# Side-chain replacements in a minibinder against a Paracoccus RelE/ParE toxin

The target is a type II toxin-antitoxin system RelE/ParE family toxin from Paracoccus.

Target sequence: MGHILSEPAEEDYLQLYIEGVALFGRRQAEAYLDRLDRVLDLIGDNPLLGAVRGHLPGAPRSHLAGSHVILWDVAPDGTAFILRIRHQREDWQG

Starting binder: MVSEENIVKIAQKIDKEIMENPDMSFKESHELYGRTADEVMEEYGVTKKELKEDLKEAEEALDNSSDIELQFLATSVPMLIIAVEVKEEKEQ

In silico complex, binder last:
Amino acid sequence: MGHILSEPAEEDYLQLYIEGVALFGRRQAEAYLDRLDRVLDLIGDNPLLGAVRGHLPGAPRSHLAGSHVILWDVAPDGTAFILRIRHQREDWQG
Amino acid sequence: MVSEENIVKIAQKIDKEIMENPDMSFKESHELYGRTADEVMEEYGVTKKELKEDLKEAEEALDNSSDIELQFLATSVPMLIIAVEVKEEKEQ
Repeated sequence: MGHILSEPAEEDYLQLYIEGVALFGRRQAEAYLDRLDRVLDLIGDNPLLGAVRGHLPGAPRSHLAGSHVILWDVAPDGTAFILRIRHQREDWQG
Repeated sequence: MVSEENIVKIAQKIDKEIMENPDMSFKESHELYGRTADEVMEEYGVTKKELKEDLKEAEEALDNSSDIELQFLATSVPMLIIAVEVKEEKEQ
């Protein structure tokens, strides 16, 4: 078990850091990313948790991390494939 | 002193408020943690130092819990700790 970031999720992660530095400074942005890393690890260890978004294509799972939501699929081998890390108002819920 | 149980309730309330307000900006959610820290200090009669110590103890306990939902919740506690640290820096 574990997790893999998709290319869009890697981009989301970077943009979140850049935004956090601009808003709060480097130390606080790094602490926020540290939290995200811990959430990603928890998801990788427990990929069947989170809220299933049955109204979205593929019925992906989600979990809140601060003001951002992590969206993932579960691969047949149990790997959490991280689809997006989006601010809640980005309206991935449809 | 703010107990682990009360810190759980506080963190859950913040998560609920963020979820119920999807238009809340990244900056506004950070400000919510700050206001919540102020409210907790007033309600429980604790200093910034005392709250930070209680939050750190709760974070460690939740992170080591066998309850996975509590482990997820533990990731929210640092946001409150950061909010207290920012207030300490402004008052130094």

All structures here, and all verdicts on whether binding rises, falls or holds, are computed rather than measured.

## Glutamine 71 to isoleucine

The binder's Gln71, in helix 4, rests against target Leu42. With isoleucine, predicted binding comes out weaker than for the starting design, which remains the current lead. Ile71 still meets Leu42, so a greasier side chain finds no new partner. Its β-branching may suit the helix less well.

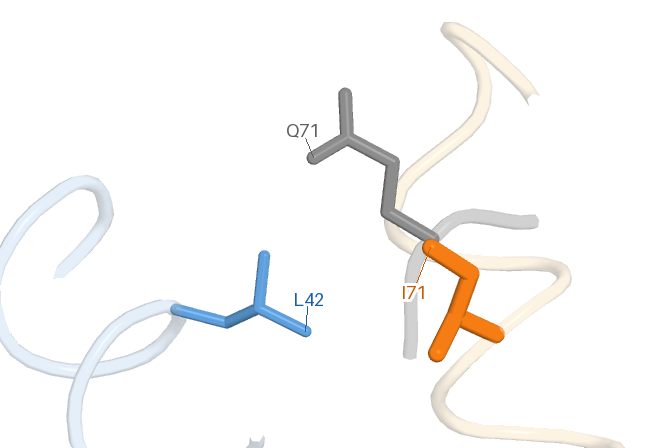
Glutamine 71 to isoleucine beside target Leu42, with the old side chain gray, the new one orange and target residues blue. Dashes in these pictures mark polar contacts in a single prediction; the description keeps to bonds found in a majority of the models.

## Aspartate 23 to tryptophan

Asp23, in a binder loop, only grazes target Arg89. The tryptophan mutant is predicted to perform on par with the current lead. The indole lies against Arg89, but backbone hydrogen bonds to target His87 and Gln88 disappear, so gains and losses may cancel.

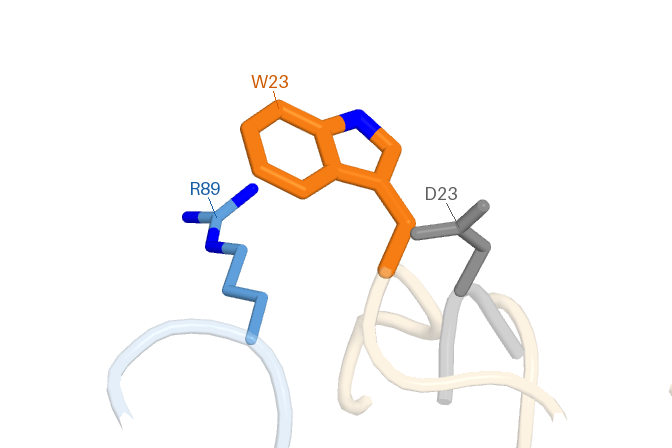
Aspartate 23 to tryptophan, with target Arg89.

## Glutamate 89 to glutamine

The binder's Glu89, late in helix 4, forms a salt bridge with target Arg27. Its replacement is predicted to preserve affinity. Neutral Gln89 merely brushes target Phe24, Arg27 and Gln28, suggesting that the bridge contributes little.

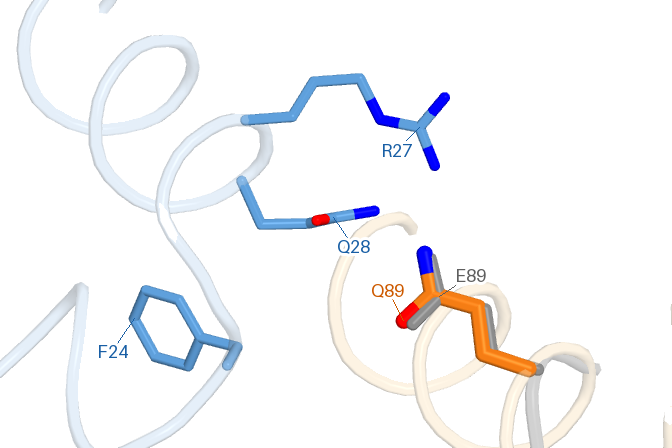
Glutamate 89 to glutamine near target Phe24, Arg27 and Gln28, with the old binder laid onto the new pose.

## Aspartate 15 to methionine

In binder helix 1, Asp15 leans on target Leu64. Modelling methionine here suggests unchanged binding. Met15 keeps the same partner, and although it is the more natural match for a leucine, that brings no evident advantage.

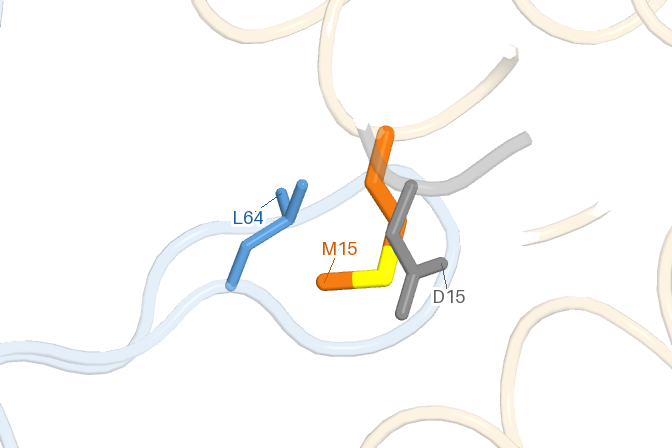
Aspartate 15 to methionine, with target Leu64.

## Aspartate 23 to glutamate

The binder's Asp23 again starts at the fringe of target Arg89. With glutamate, computed binding is about equal to the current lead's. The longer acid still hardly reaches the arginine and forms no salt bridge.

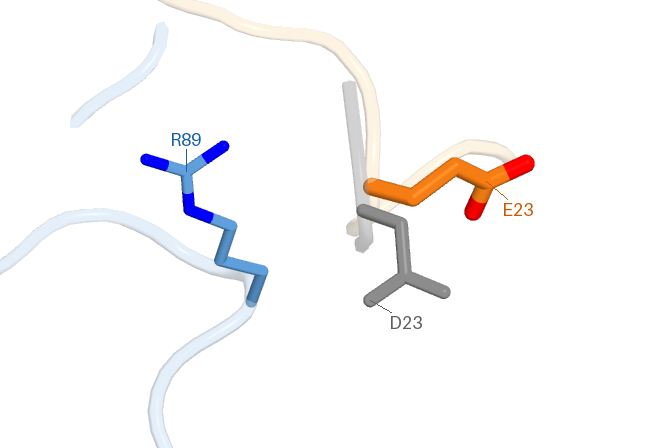
Aspartate 23 to glutamate, with target Arg89.

## Phenylalanine 72 to isoleucine

Phe72, in binder helix 4, sits in a largely hydrophobic patch of target Val39, Leu42, Ile43, Leu49 and His63. The isoleucine mutant is predicted to perform better and becomes the current lead.

Ile72 gives up Leu42 and Ile43, keeps the rest and adds target Ala65. Nearby, binder Glu69 reaches target His63, Thr75 reaches Ala65, and Gln71 gains a backbone hydrogen bond with Arg35. The smaller side chain probably lets the helix settle more comfortably, outweighing a few losses elsewhere.

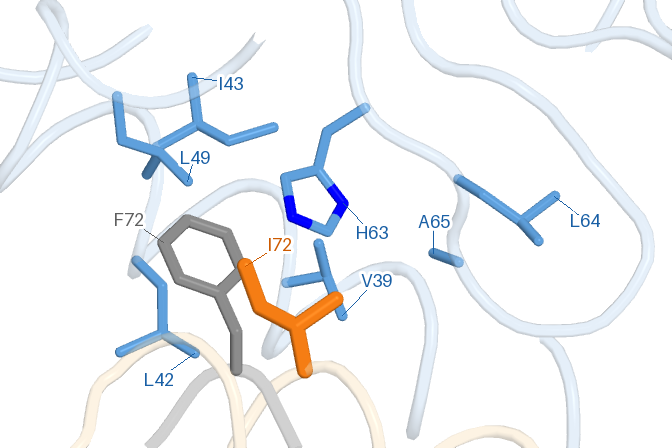
Phenylalanine 72 to isoleucine among target Val39, Leu42, Ile43, Leu49, His63, Leu64 and Ala65.

## Methionine 1 to histidine

Met1, at the binder's N-terminus, has no lasting contact with the target. The replacement is predicted to enhance affinity, and it joins Ile72 in the current lead. His1 makes no steady contact either. Binder Asp15 trades target Leu64 for a salt bridge with Arg35, and binder Ile18 moves from Leu64 to Ser67, but these distant changes do not really explain the gain.

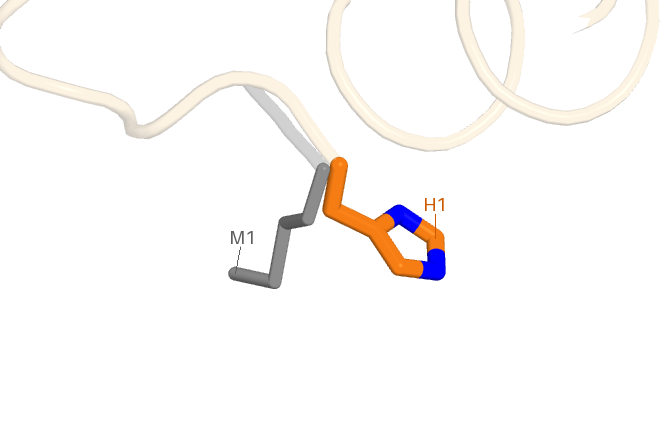
Methionine 1 to histidine, with the old binder laid onto the new pose and no target residue close enough to draw.

## Alanine 74 to aspartate

Ala74, in binder helix 4, just skims target Arg38. Modelling aspartate suggests far poorer binding than for the current lead. The mutant cannot be placed reliably on the target, so there are no new contacts to read. An acid near an arginine looks attractive, but the site may have no room for a carboxylate and the water it needs.

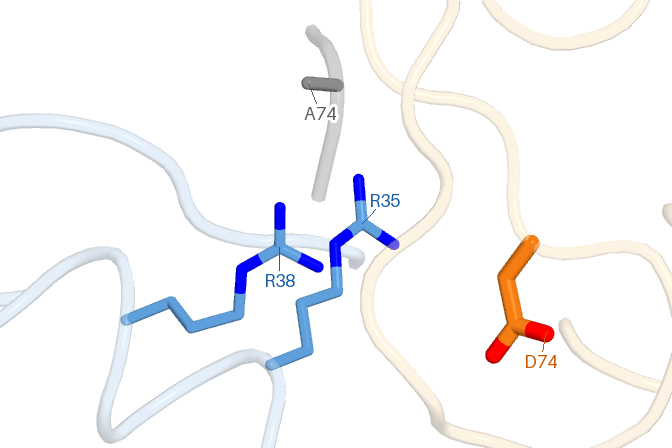
Alanine 74 to aspartate, laid onto the earlier design's pose beside target Arg35 and Arg38.

## Aspartate 15 to phenylalanine

In the current lead, binder Asp15 pairs with target Arg35. With phenylalanine, predicted binding comes out weaker. The ring lies on target Leu64 and Gly66, the salt bridge is gone and the binder shifts. Since methionine was tolerated, albeit in an earlier background, rigid bulk may be more of a problem than lost charge.

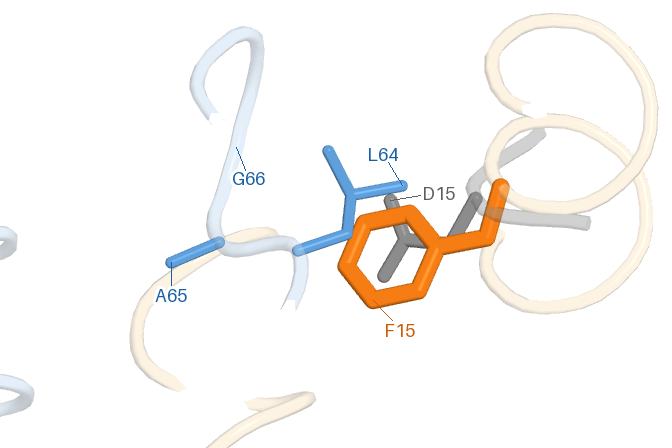
Aspartate 15 to phenylalanine near target Leu64, Ala65 and Gly66, with the old binder laid onto the new pose.

## Histidine 30 to phenylalanine

His30, in binder helix 2, touches target Phe24 and Gln28. The phenylalanine mutant is predicted to perform worse than the current lead. Phe30 keeps only Phe24, the pose moves, and binder Lys27 loses its own contact with that residue. The larger, nonpolar ring may fit awkwardly here.

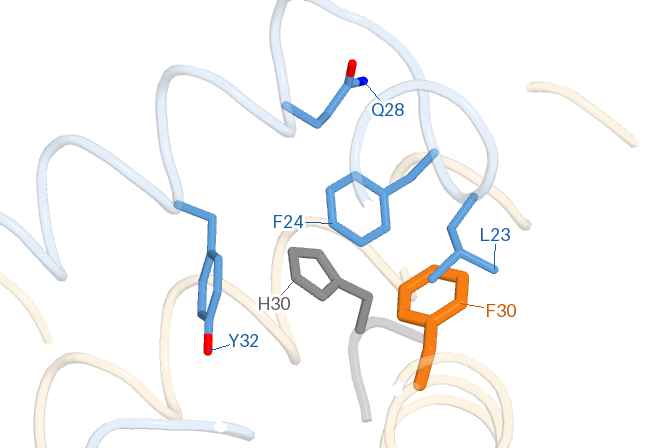
Histidine 30 to phenylalanine, with target Leu23, Phe24, Gln28 and Tyr32.

## Histidine 30 to glycine

This replacement removes the binder side chain resting on target Phe24 and Gln28 altogether. It is predicted to preserve affinity, and the current lead stays. Gly30 scarcely meets either residue, while binder Ile82 picks up Gln28. The position apparently tolerates a gap better than extra bulk.

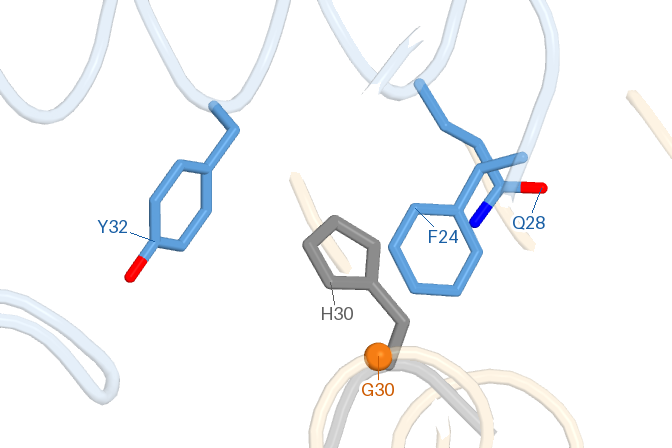
Histidine 30 to glycine, with target Phe24, Gln28 and Tyr32.

## Phenylalanine 26 to tyrosine

Phe26, in binder helix 2, nestles among target Leu16, Glu19, Leu23, Phe24, Tyr32 and His68, with a backbone hydrogen bond to His87. Modelling tyrosine suggests poorer binding than for the current lead. Tyr26 keeps the packing, adds target Gly20 and hydrogen-bonds to the backbone of Leu16, but the His87 bond is no longer seen. The new bond probably does not repay burying a hydroxyl in this pocket.

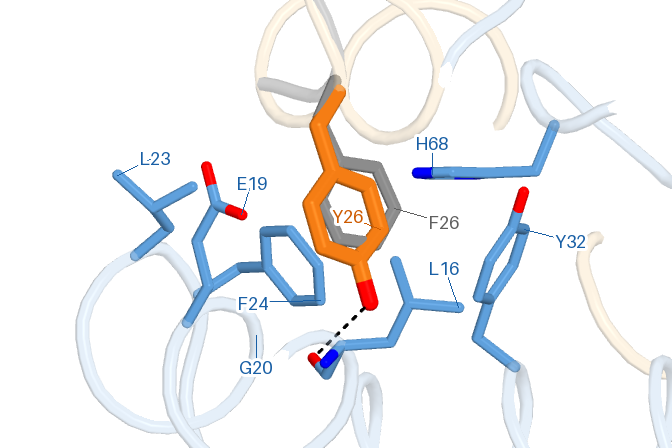
Phenylalanine 26 to tyrosine among target Leu16, Glu19, Gly20, Leu23, Phe24, Tyr32 and His68.

## Serine 29 to aspartate

In the current lead, Ser29 of binder helix 2 lightly touches target Ser67. With aspartate, computed binding comes out weaker. Asp29 both packs against Ser67 and hydrogen-bonds to it, so the contacts alone would suggest a gain. Stripping water from a charge that has only a neutral partner may cost more.

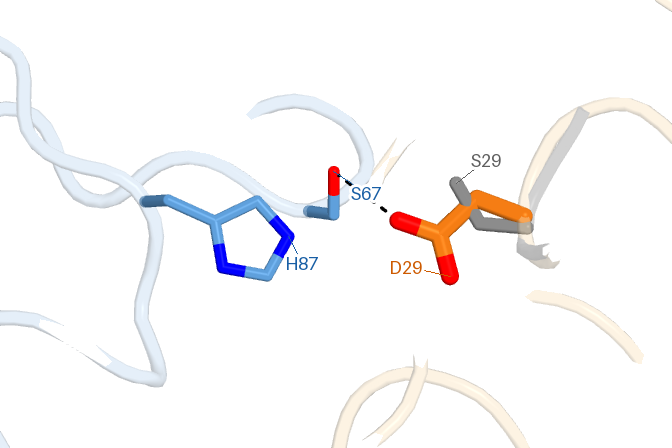
Serine 29 to aspartate, with target Ser67 and His87.

## Glutamate 59 to aspartate

Glu59, in binder helix 3, forms a salt bridge with target Arg38. The aspartate mutant is predicted to perform far worse than the current lead. The bridge survives, though binder Ile68 loses target Leu42. The shorter acid may strain the pairing or favor the helix less, but the contacts do not account for so large a drop.

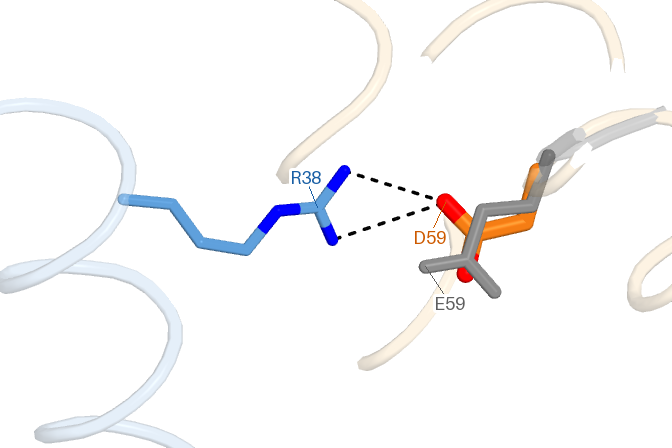
Glutamate 59 to aspartate, with target Arg38.

## Methionine 24 to glycine

Met24, in a binder loop, makes glancing contact with target His87 and Arg89. Its replacement is predicted to preserve affinity, leaving the current lead in place. Gly24 grazes target His87 and Gln88, and the pose shifts, breaking the bridge from binder Asp15 to target Arg35. Neither the methionine nor that bridge seems essential.

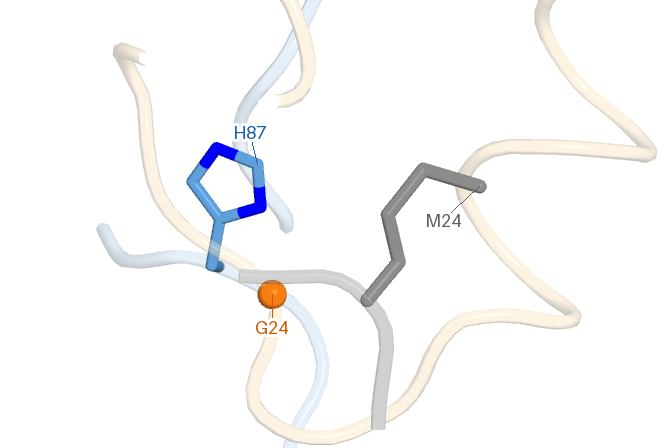
Methionine 24 to glycine near target His87, with the old binder laid onto the new pose.

## Glutamate 89 to aspartate

Binder Glu89 pairs with target Arg27 in the current lead. Modelling aspartate suggests unchanged binding. The shorter acid keeps the salt bridge, and together with the glutamine mutant this implies that neither length nor charge matters much here.

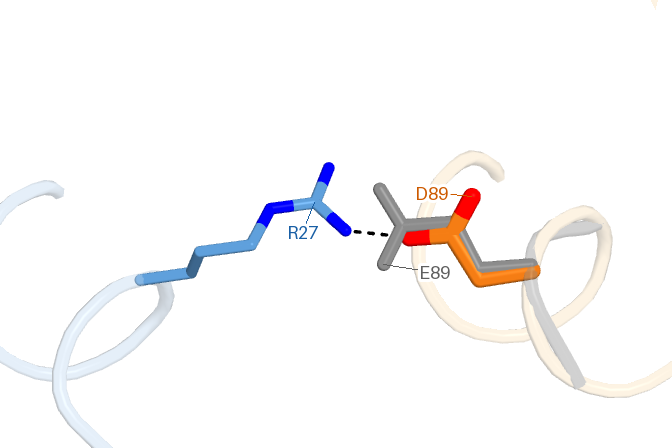
Glutamate 89 to aspartate, with target Arg27.

## Proline 78 to valine

Pro78 lies within binder helix 4, only just reaching target Arg38. With valine, predicted binding comes out stronger, and this mutant becomes the current lead. Val78 packs against target Arg35, and the pose shifts, returning binder Asp15 and Ile18 to target Leu64. Valine restores the backbone NH that proline lacks, which probably steadies the helix, and it offers a nonpolar surface to the arginine's aliphatic stem.

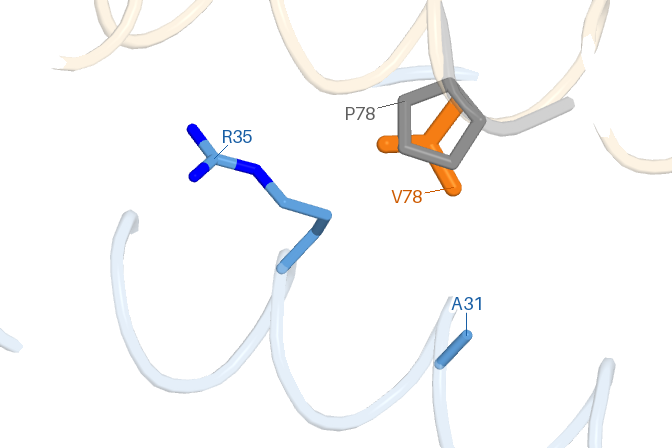
Proline 78 to valine near target Ala31 and Arg35, with the old binder laid onto the new pose.

## Lysine 90 to alanine

Lys90, near the end of binder helix 4, makes no persistent target contact. The alanine mutant is predicted to perform on par with the current lead. Ala90 also stays clear, so the lost charge probably goes unnoticed.

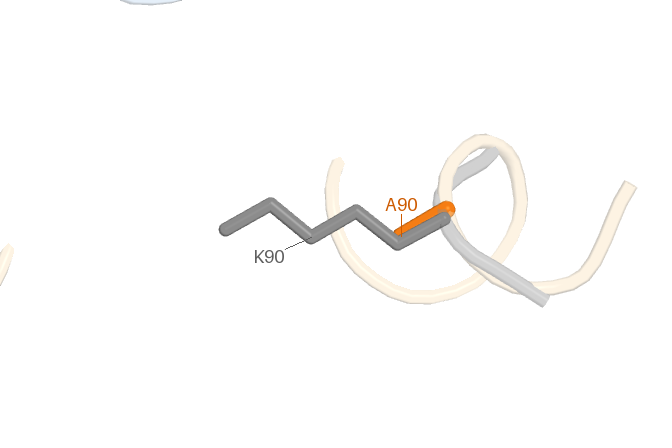
Lysine 90 to alanine, with no target residue close enough to draw.

## Lysine 13 to arginine

Lys13, in binder helix 1, also lies off the interface. This replacement is predicted to preserve affinity, and the current lead stands. Arg13 keeps the charge and finds no partner on the target.

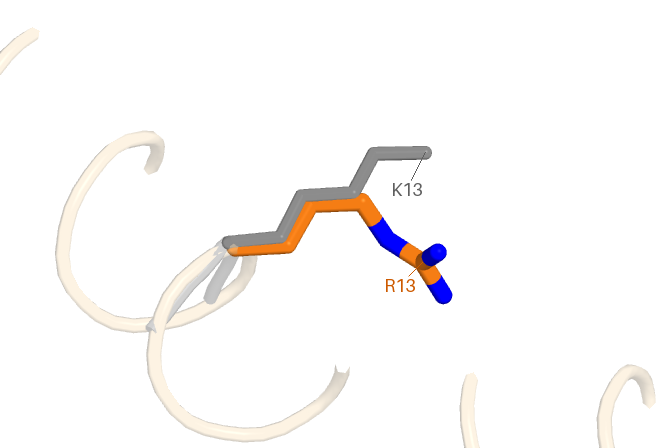
Lysine 13 to arginine, with no target residue near enough to show.

## The resulting design

The best design carries phenylalanine 72 to isoleucine, methionine 1 to histidine and proline 78 to valine. It is predicted to bind far better than the starting binder, with a confidently modelled interface.

Final binder: HVSEENIVKIAQKIDKEIMENPDMSFKESHELYGRTADEVMEEYGVTKKELKEDLKEAEEALDNSSDIELQILATSVVMLIIAVEVKEEKEQ

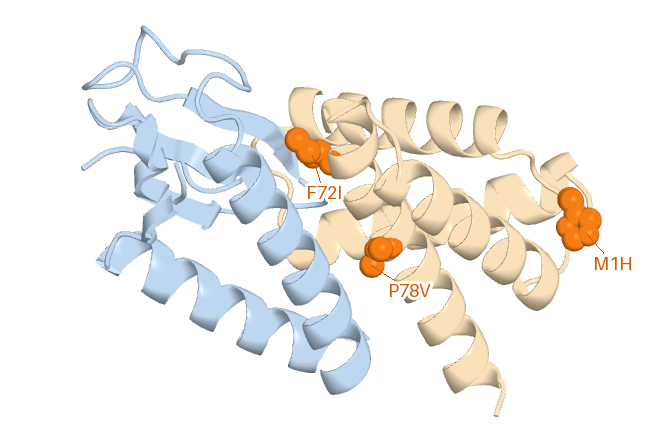
The whole final complex, with the target pale blue, the binder pale orange and side chains that differ from the start as orange spheres.

## What this target wants from a binder

The predictions favor two hydrophobic anchors. One is a plain phenylalanine at binder position 26, in the pocket lined by target Leu16, Leu23, Phe24 and Tyr32. The other is helix 4, with a compact isoleucine at 72 against target Val39, His63 and Ala65, and valine rather than proline at 78 against Arg35. Binder Ile68, Thr75, Met79, Ile82 and Val86 extend that surface, while Ile18 and Met19 cover target Leu64, though none was varied.

Among polar positions, the models favor glutamine at 71, serine at 29 and glutamate at 59, even though the final salt bridges to target Arg35 and Arg38 come from binder Asp63. Binder positions 13, 23, 24, 89 and 90 tolerate the replacements tried, and the predicted benefit of His1 remains unexplained.

The predictions argue against phenylalanine at binder positions 15 or 30, tyrosine at 26, isoleucine at 71 and aspartate at 29. Above all they disfavor aspartate at 59 or 74, however inviting the target's nearby Arg38 looks.